User: The target is the Halobacterial output domain-containing protein from Halalkalicoccus.

Target sequence: MDEHSRTVDIADWEAIVSELDRFCVDGMTHVESDMAHCTIGDATIEIHADGRVAGSMPLHEFDGVIETLEFDHVGGTISAESEEITYTFRRPGETIT

Starting nanobody, numbered sequentially along the chain: QVQLQESGGGLVQAGGSLRLSCAASGSTLSDYDVGWYRQAPGKEREQVAGISFLGRTDYADSVKGRFTISRDNDTVYLQMNSLKPEDTAVYYCAADDGRVMNMDGEPDYWGQGTQVTVSS

The predicted pose of the binder on its target:
């Protein structure tokens, strides 16, 4: 077992949508043809089919182009990875499941 | 592991100014998103300002135009001007790794707080 991490290439749109929906346990997942997003409270993760990932909440935001996404459903994180950076979204651990 | 220390609080007359500072023990804040929060007795804690590790800033509506957050590599500041009695609170510095978003809005690291009291 790899501690329940799942790495998905940004080009694998169907897997991205499936994994994001699974990640978004207490939020709302919305999917369009070229973008999917998960909203939990005031925080939103957007994943775009062209490889751009953005995150926002009051007084905090990220926007970048990435190559892979690592979904850890047990640990409650998505790590957006590129050659130069790893950015991590962490969902609430105490959220109603 | 980051330990944060606030300074600069105190008693000031309405209309006055204070400058708060936040520093990390034994390290810098250069890779951190940092926010200032406040909590008055009997009220919920609220974020009043934030600055990303890349320097982007934002403010709560209640302090826009009066408070300015800024940073150098080692220290984050909150300049508070035109203070009002309703600004009386314990002010907390809080920080997250700038490459992590905690979607519950709860920063990983918190200072002990510094009291700001604005007399009328």
């Amino acid at each position: 077992m790899d501690e329940h991490s799942r790495t998905v290439d940004i080009a694998d749109w169907e897997a991205i949508v499936s994994e994001l929906d699974r990640f978004c346990v207490d939020g709302m997942t919305h999917v369009e043809s070229d973008m999917a997003h998960c909203t939990i409270g005031d925080a939103t993760i957007e994943i775009h089919a062209d490889g751009r990932v953005a995150g926002s909440m009051p007084l905090h935001e990220f926007d970048g182009v990435i190559e892979t996404l690592e979904f850890d459903h047990v640990g409650g994180t998505i790590s957006a990875e590129s050659e130069e950076i790893t950015y991590t979204f962490r969902r609430p651990g105490e959220t109603i499941t | 592991q980051v330990q944060l220390q606030e300074s600069g609080g105190g008693l000031v007359q309405a209309g006055g100014s204070l400058r708060l500072s936040c520093a990390a023990s034994g390290s810098t804040l250069s890779d951190y998103d940092v926010g200032w929060y406040r909590q008055a007795p009997g009220k919920e804690r609220e974020q009043v300002a934030g600055i990303s590790f890349l320097g982007r800033t934002d403010y709560a509506d209640s302090v826009k135009g009066r408070f300015t957050i800024s940073r150098d590599n080692d220290t984050v500041y909150l300049q508070m001007n035109s203070l009002k009695p309703e600004d009386t609170a314990v002010y907390y510095c809080a920080a997250d790794d700038g490459r992590v978003m905690n979607m519950d809005g709860e920063p990983d690291y918190w200072g002990q707080g510094t009291q700001v009291t604005v007399s009328s």

Model: All the structures and outcomes here are model predictions, and none has been checked by experiment.

User: With the starting nanobody as the reference, what does M103L do in the first round?

Model: Predicted binding is about the same. In CDR3, M103 packs against the target's I40, A43, I45, R90 and R91, with a backbone hydrogen bond to R90. Leucine keeps most of this, trading I40 for F89, while the binder's M101 picks up the target's E61. Another sizeable hydrophobic side chain seems acceptable in this setting, but with no gain, M103 stays.

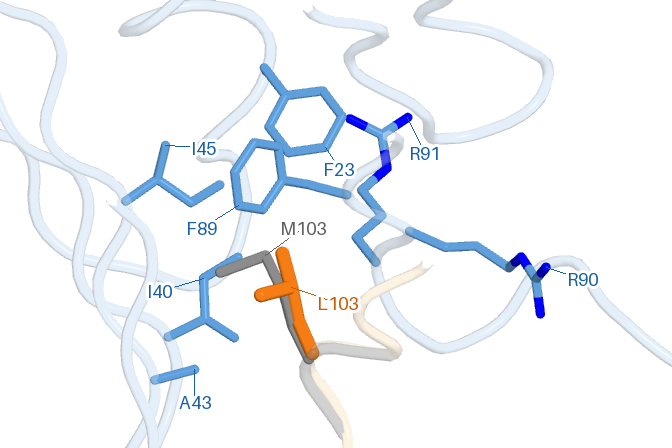
M103L near the target's I40, A43, I45 and F89, with the old side chain gray, the new one orange and target residues blue. The close-ups each come from a single predicted structure, whose polar contacts are dashed; the discussion ignores those that don't recur across predictions.

User: What about V100A, also in CDR3?

Model: Predicted binding is much weaker. V100 only grazes the target's H60, Y87, T88 and R90, yet the alanine variant cannot be placed reliably. Such light contacts hardly explain the loss. Perhaps the branched valine helps hold the loop extended.

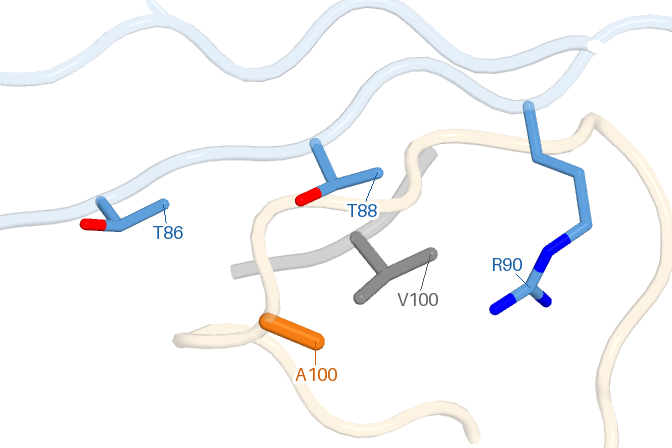
V100A, laid onto the reference pose, beside the target's T86, T88 and R90.

User: How does G105L fare?

Model: It makes predicted binding far weaker. G105 in CDR3 just brushes the target's M57, and with leucine the position of the nanobody becomes uncertain. Glycine can adopt backbone angles that other residues resist, which the loop may need here.

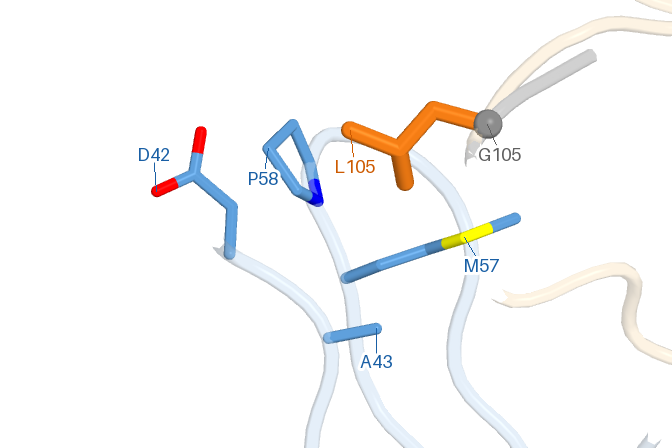
G105L with the target's D42, A43, M57 and P58.

User: And if the mutation at 103 is M103A?

Model: Binding is predicted to be weaker, and no dependable complex emerges. A methyl group is unlikely to span the patch that methionine covers around the target's I40, A43 and I45. Alanine can still make backbone hydrogen bonds, so the missing hydrophobic bulk is the likelier cause.

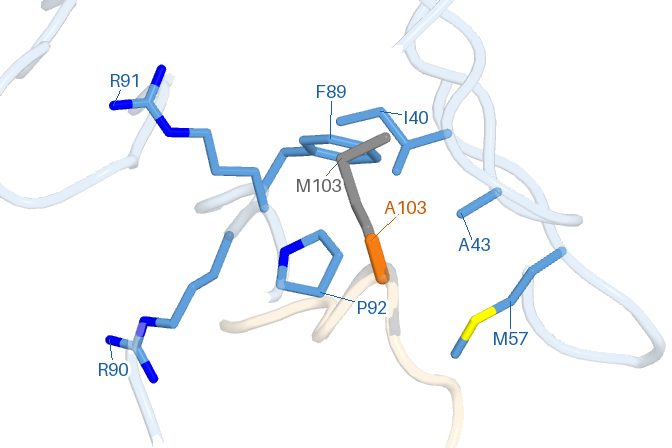
M103A among target residues including I40, A43, F89 and R90.

User: What happens with M101V?

Model: Predicted binding weakens. M101 in CDR3 lies against the target's G55, S56, M57, H60, Y87 and F89, and its backbone hydrogen-bonds to those of T88 and R90. The valine variant's contacts are uncertain, but a short, branched side chain probably cannot follow methionine between these strands.

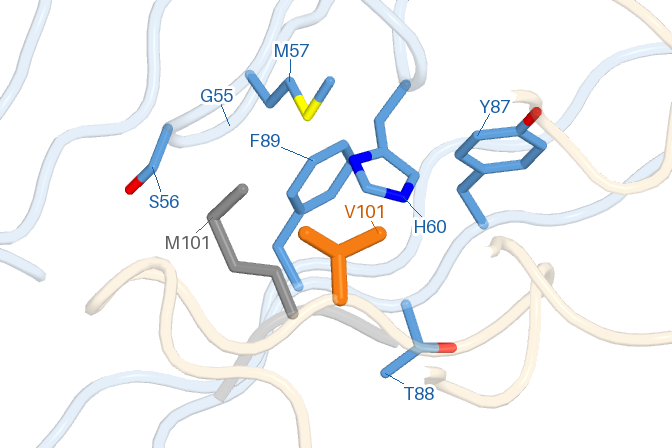
M101V with target residues including M57, H60, Y87 and F89.

User: Glutamine is closer to methionine in length. What does M101Q give?

Model: Much weaker predicted binding, with no convincing arrangement on the target. Its polar amide would sit among the target's M57, Y87 and F89, where giving up water is probably costly. Together with valine, this suggests that the site needs both reach and nonpolar character.

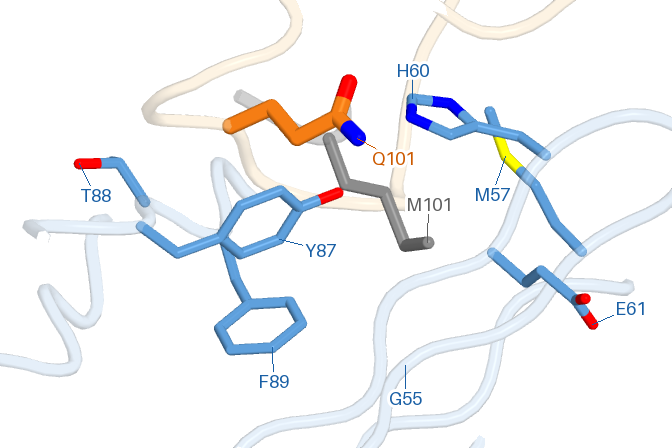
M101Q, overlaid on the reference pose, near the target's M57, H60, Y87 and F89.

User: What is the result of G105Y?

Model: Predicted binding is weaker. Glycine's faint touch on the target's M57 gives way to an unresolved binding mode. The larger tyrosine costs less than leucine does, so size alone is not the explanation. Both may disturb a bend that depends on glycine.

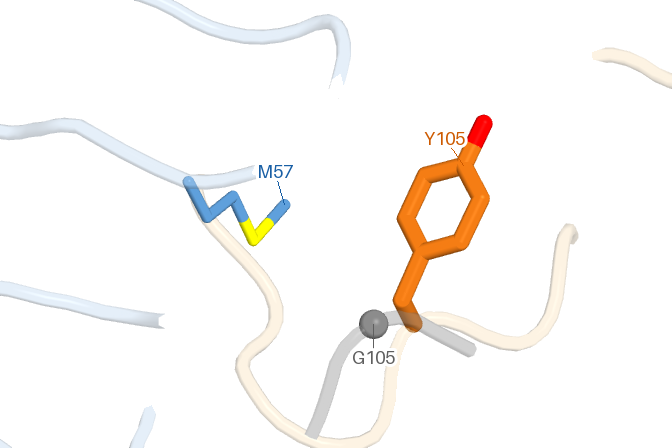
G105Y next to the target's M57.

User: How about G98L, earlier in CDR3?

Model: This leaves predicted binding far weaker. G98 scarcely meets the target's Y87, and the leucine variant has no trustworthy placement. There is little contact to lose, so the effect may come through the shape of the loop.

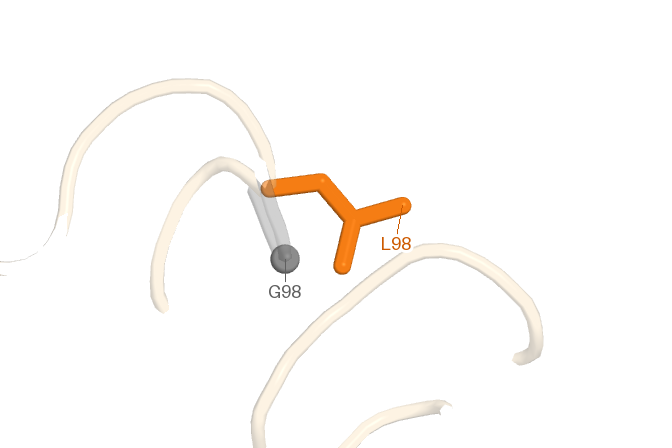
G98L laid onto the reference pose, with no target residue near enough to draw.

User: Over in CDR2, what does D58H do?

Model: Predicted binding is essentially unchanged. D58 packs against the target's L59, whereas histidine rests on its E61. The binder's Q47 swaps L59 for a hydrogen bond to the target's P58 backbone, and its D33 and D96 gain packing on H60 and L59, respectively. Meanwhile, the binder's R56 loses its salt bridge to E61, and M101 leaves the target's G55. These shifts appear to cancel, and D58 is kept.

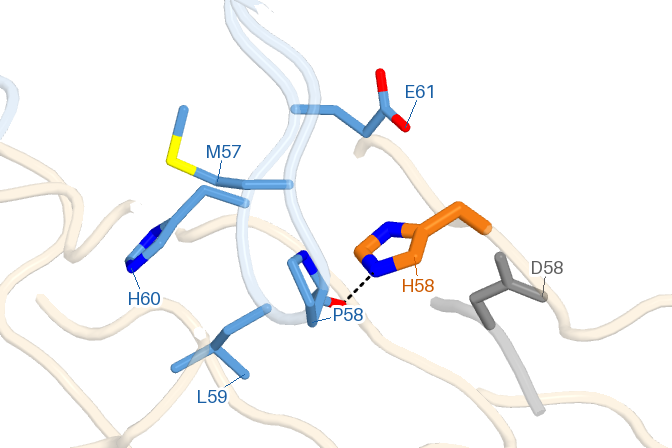
D58H alongside the target's M57 through E61.

User: And D108E, which keeps the charge?

Model: The prediction is weaker binding. D108 in CDR3 forms a salt bridge with the target's R90, while the glutamate variant settles into no clear pose. The extra methylene may misplace the carboxylate or unsettle the loop, so charge alone seems insufficient.

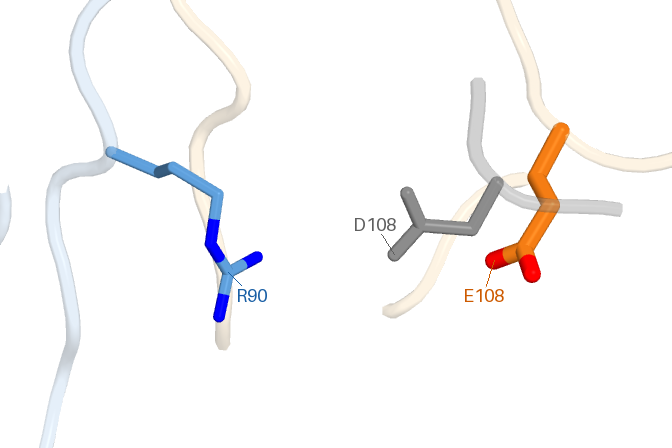
D108E and the target's R90.

User: What comes of D33I in CDR1?

Model: Predicted binding is stronger. D33 hydrogen-bonds to the target's H60, whereas isoleucine packs against both L59 and H60, and the binder's framework Q47 loses its contact with L59. Covering the leucine and the histidine ring with a nonpolar side chain is plausibly worth more than the hydrogen bond, especially as it avoids burying a charge. The D33I design becomes the reference.

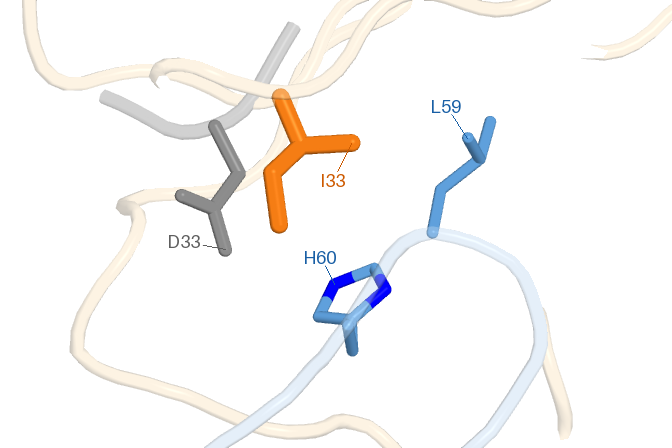
D33I beside the target's L59 and H60.

User: On that reference, what does R99Y do?

Model: Binding is predicted to be much weaker. R99 in CDR3 leans on the target's I85 and makes a backbone hydrogen bond with T88. With tyrosine, the interface is too uncertain to describe. A rigid ring may fit this strand less well than arginine's flexible chain, and the lost charge could also matter.

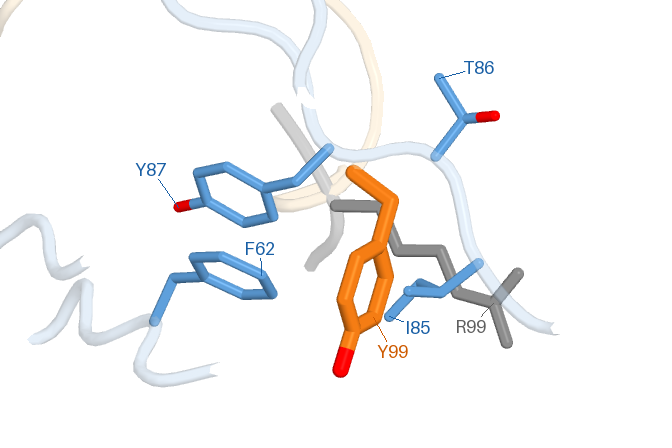
R99Y, superimposed on the reference pose, near the target's F62, I85, T86 and Y87.

User: What does M103L do with I33 in place?

Model: This time predicted binding is far weaker. Methionine still packs around the target's I40, A43 and I45, but the leucine variant no longer docks convincingly. The contacts do not explain the difference from the first round. I33 might leave less freedom to accommodate a branched side chain, so a neutral mutation cannot be assumed to stay neutral in another background.

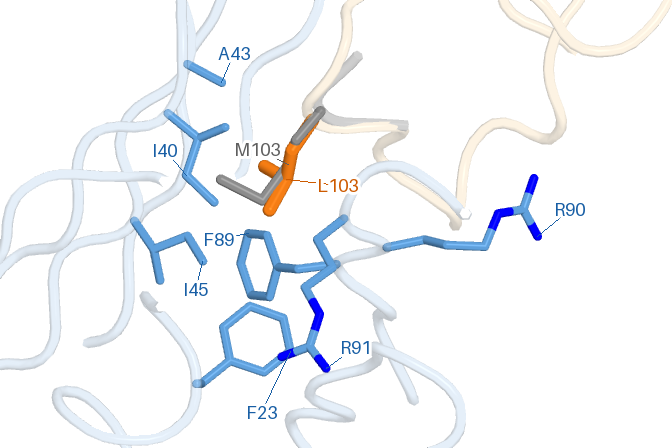
M103L in the D33I design, near the target's F23, I40, A43, I45 and F89.

User: How does D97Q turn out?

Model: Predicted binding falls a long way. D97 in CDR3 has no persistent contact with the target, and the glutamine variant's placement is doubtful. The interface offers no explanation, though aspartate might support the loop from within.

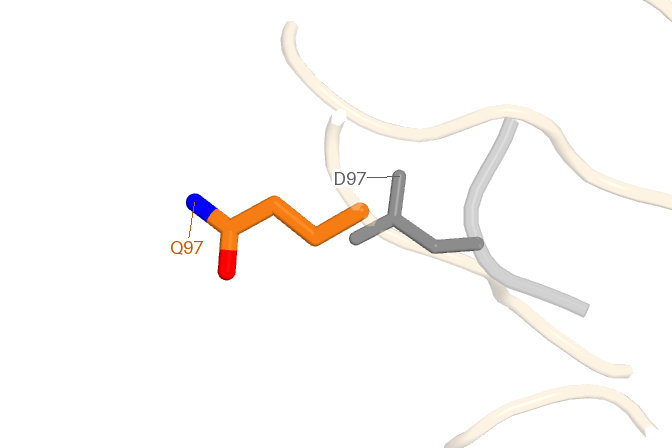
D97Q, with no target residue close enough to show.

User: And M101I?

Model: It gives much weaker predicted binding, without a reliable pose. Isoleucine is hydrophobic but, like valine, branches next to the backbone, and probably cannot reproduce methionine's fit among the target's M57, H60, Y87 and F89. All the substitutions here point to a need for a long, unbranched, nonpolar side chain.

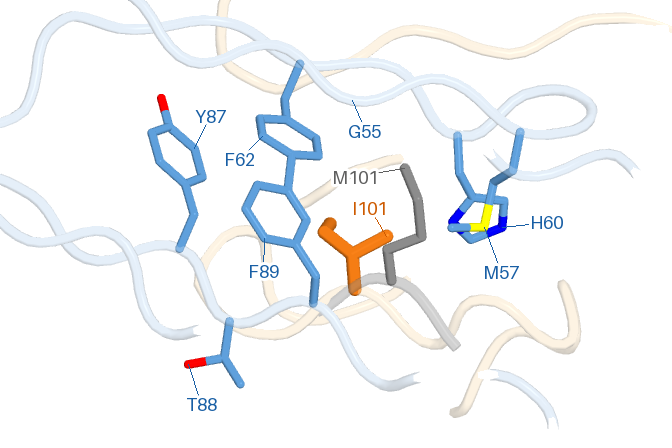
M101I with target residues including G55, M57, H60, Y87 and F89.

User: What about G98L in the D33I design?

Model: Predicted binding is again far weaker. Glycine barely reaches the target's Y87, and leucine leaves the complex poorly defined. The same result in both backgrounds supports the idea that the loop needs glycine's small size or flexibility.

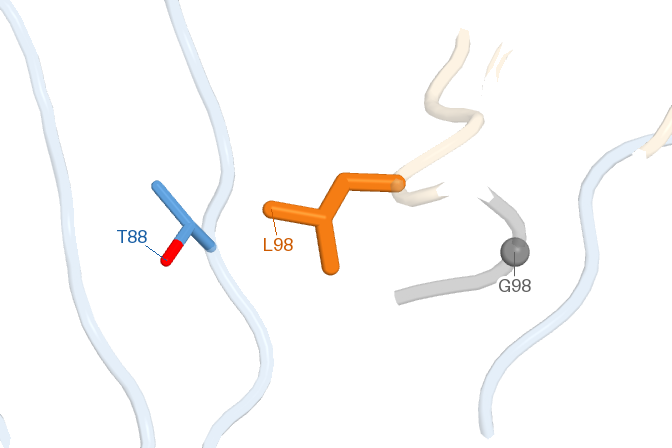
G98L, overlaid on the reference pose, near the target's T88.

User: What does D96V do, near the start of CDR3?

Model: It strengthens predicted binding. In the reference, D96 hydrogen-bonds to the target's H60. Valine only skims H60, but the binder's V100 now packs against the target's R90. The benefit may come from removing a partly buried charge or from seating the loop better. D96V joins D33I in the reference.

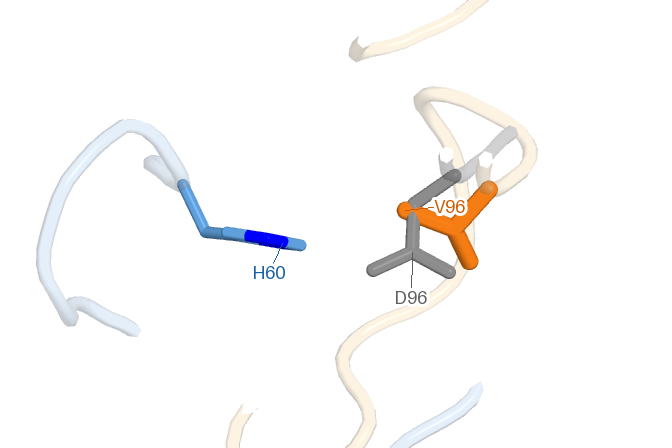
D96V next to the target's H60.

User: And V96I from there?

Model: Predicted binding is weaker. Isoleucine packs against the target's H60 where valine only skims it, but the binder's V100 loses its packing on R90. The added carbon may nudge the loop out of place, so more contact at the mutated residue need not help overall. V96 stays.

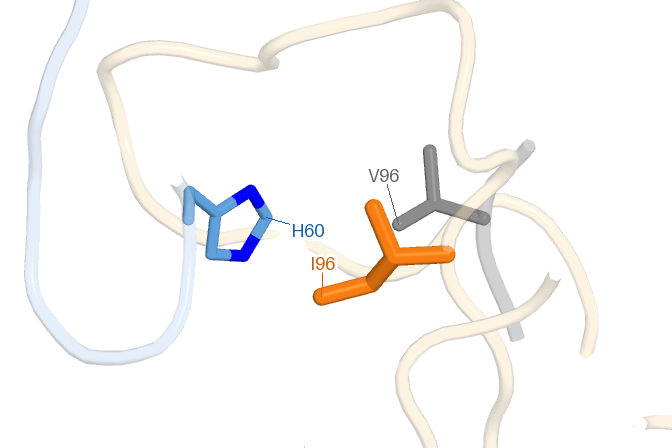
V96I next to the target's H60.

User: Which design is best overall?

Model: The one carrying D33I and D96V. Its predicted binding is much stronger than that of the starting nanobody, although the modelled interface is only moderately certain.

Its sequence: QVQLQESGGGLVQAGGSLRLSCAASGSTLSDYIVGWYRQAPGKEREQVAGISFLGRTDYADSVKGRFTISRDNDTVYLQMNSLKPEDTAVYYCAAVDGRVMNMDGEPDYWGQGTQVTVSS

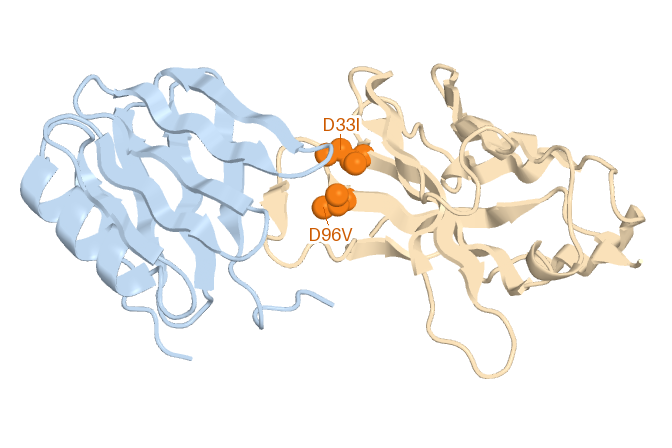
The final complex, with the target pale blue, the binder pale orange and the side chains changed from the start as orange spheres.

User: So what does this target want from a binder?

Model: The predictions favor a CDR3 that runs along the target's strand, with backbone hydrogen bonds from R99, M101 and M103 to the target's T88 and R90. Methionine suits both main packing sites, M101 against the target's M57, H60, Y87 and F89, and M103 against its I40, A43 and I45. Shorter, branched or polar replacements at 101 are disfavored, as is alanine at 103, where leucine is tolerated only in the starting background.

Around the target's L59 and H60, the predictions favor nonpolar residues over aspartate: isoleucine at binder position 33, and valine, but not the larger isoleucine, at 96. The target's R90 takes a hydrogen bond from the binder's N102 and a salt bridge from D108, where glutamate is a poorer choice. The binder's R56 pairs with the target's E61, although D58H gives up that bridge at no net predicted cost.

The predictions also favor keeping the binder's D97, G98, R99, V100 and G105. In particular, they argue against adding bulk at the glycines, or treating a CDR3 residue as free to change just because it makes little contact with the target.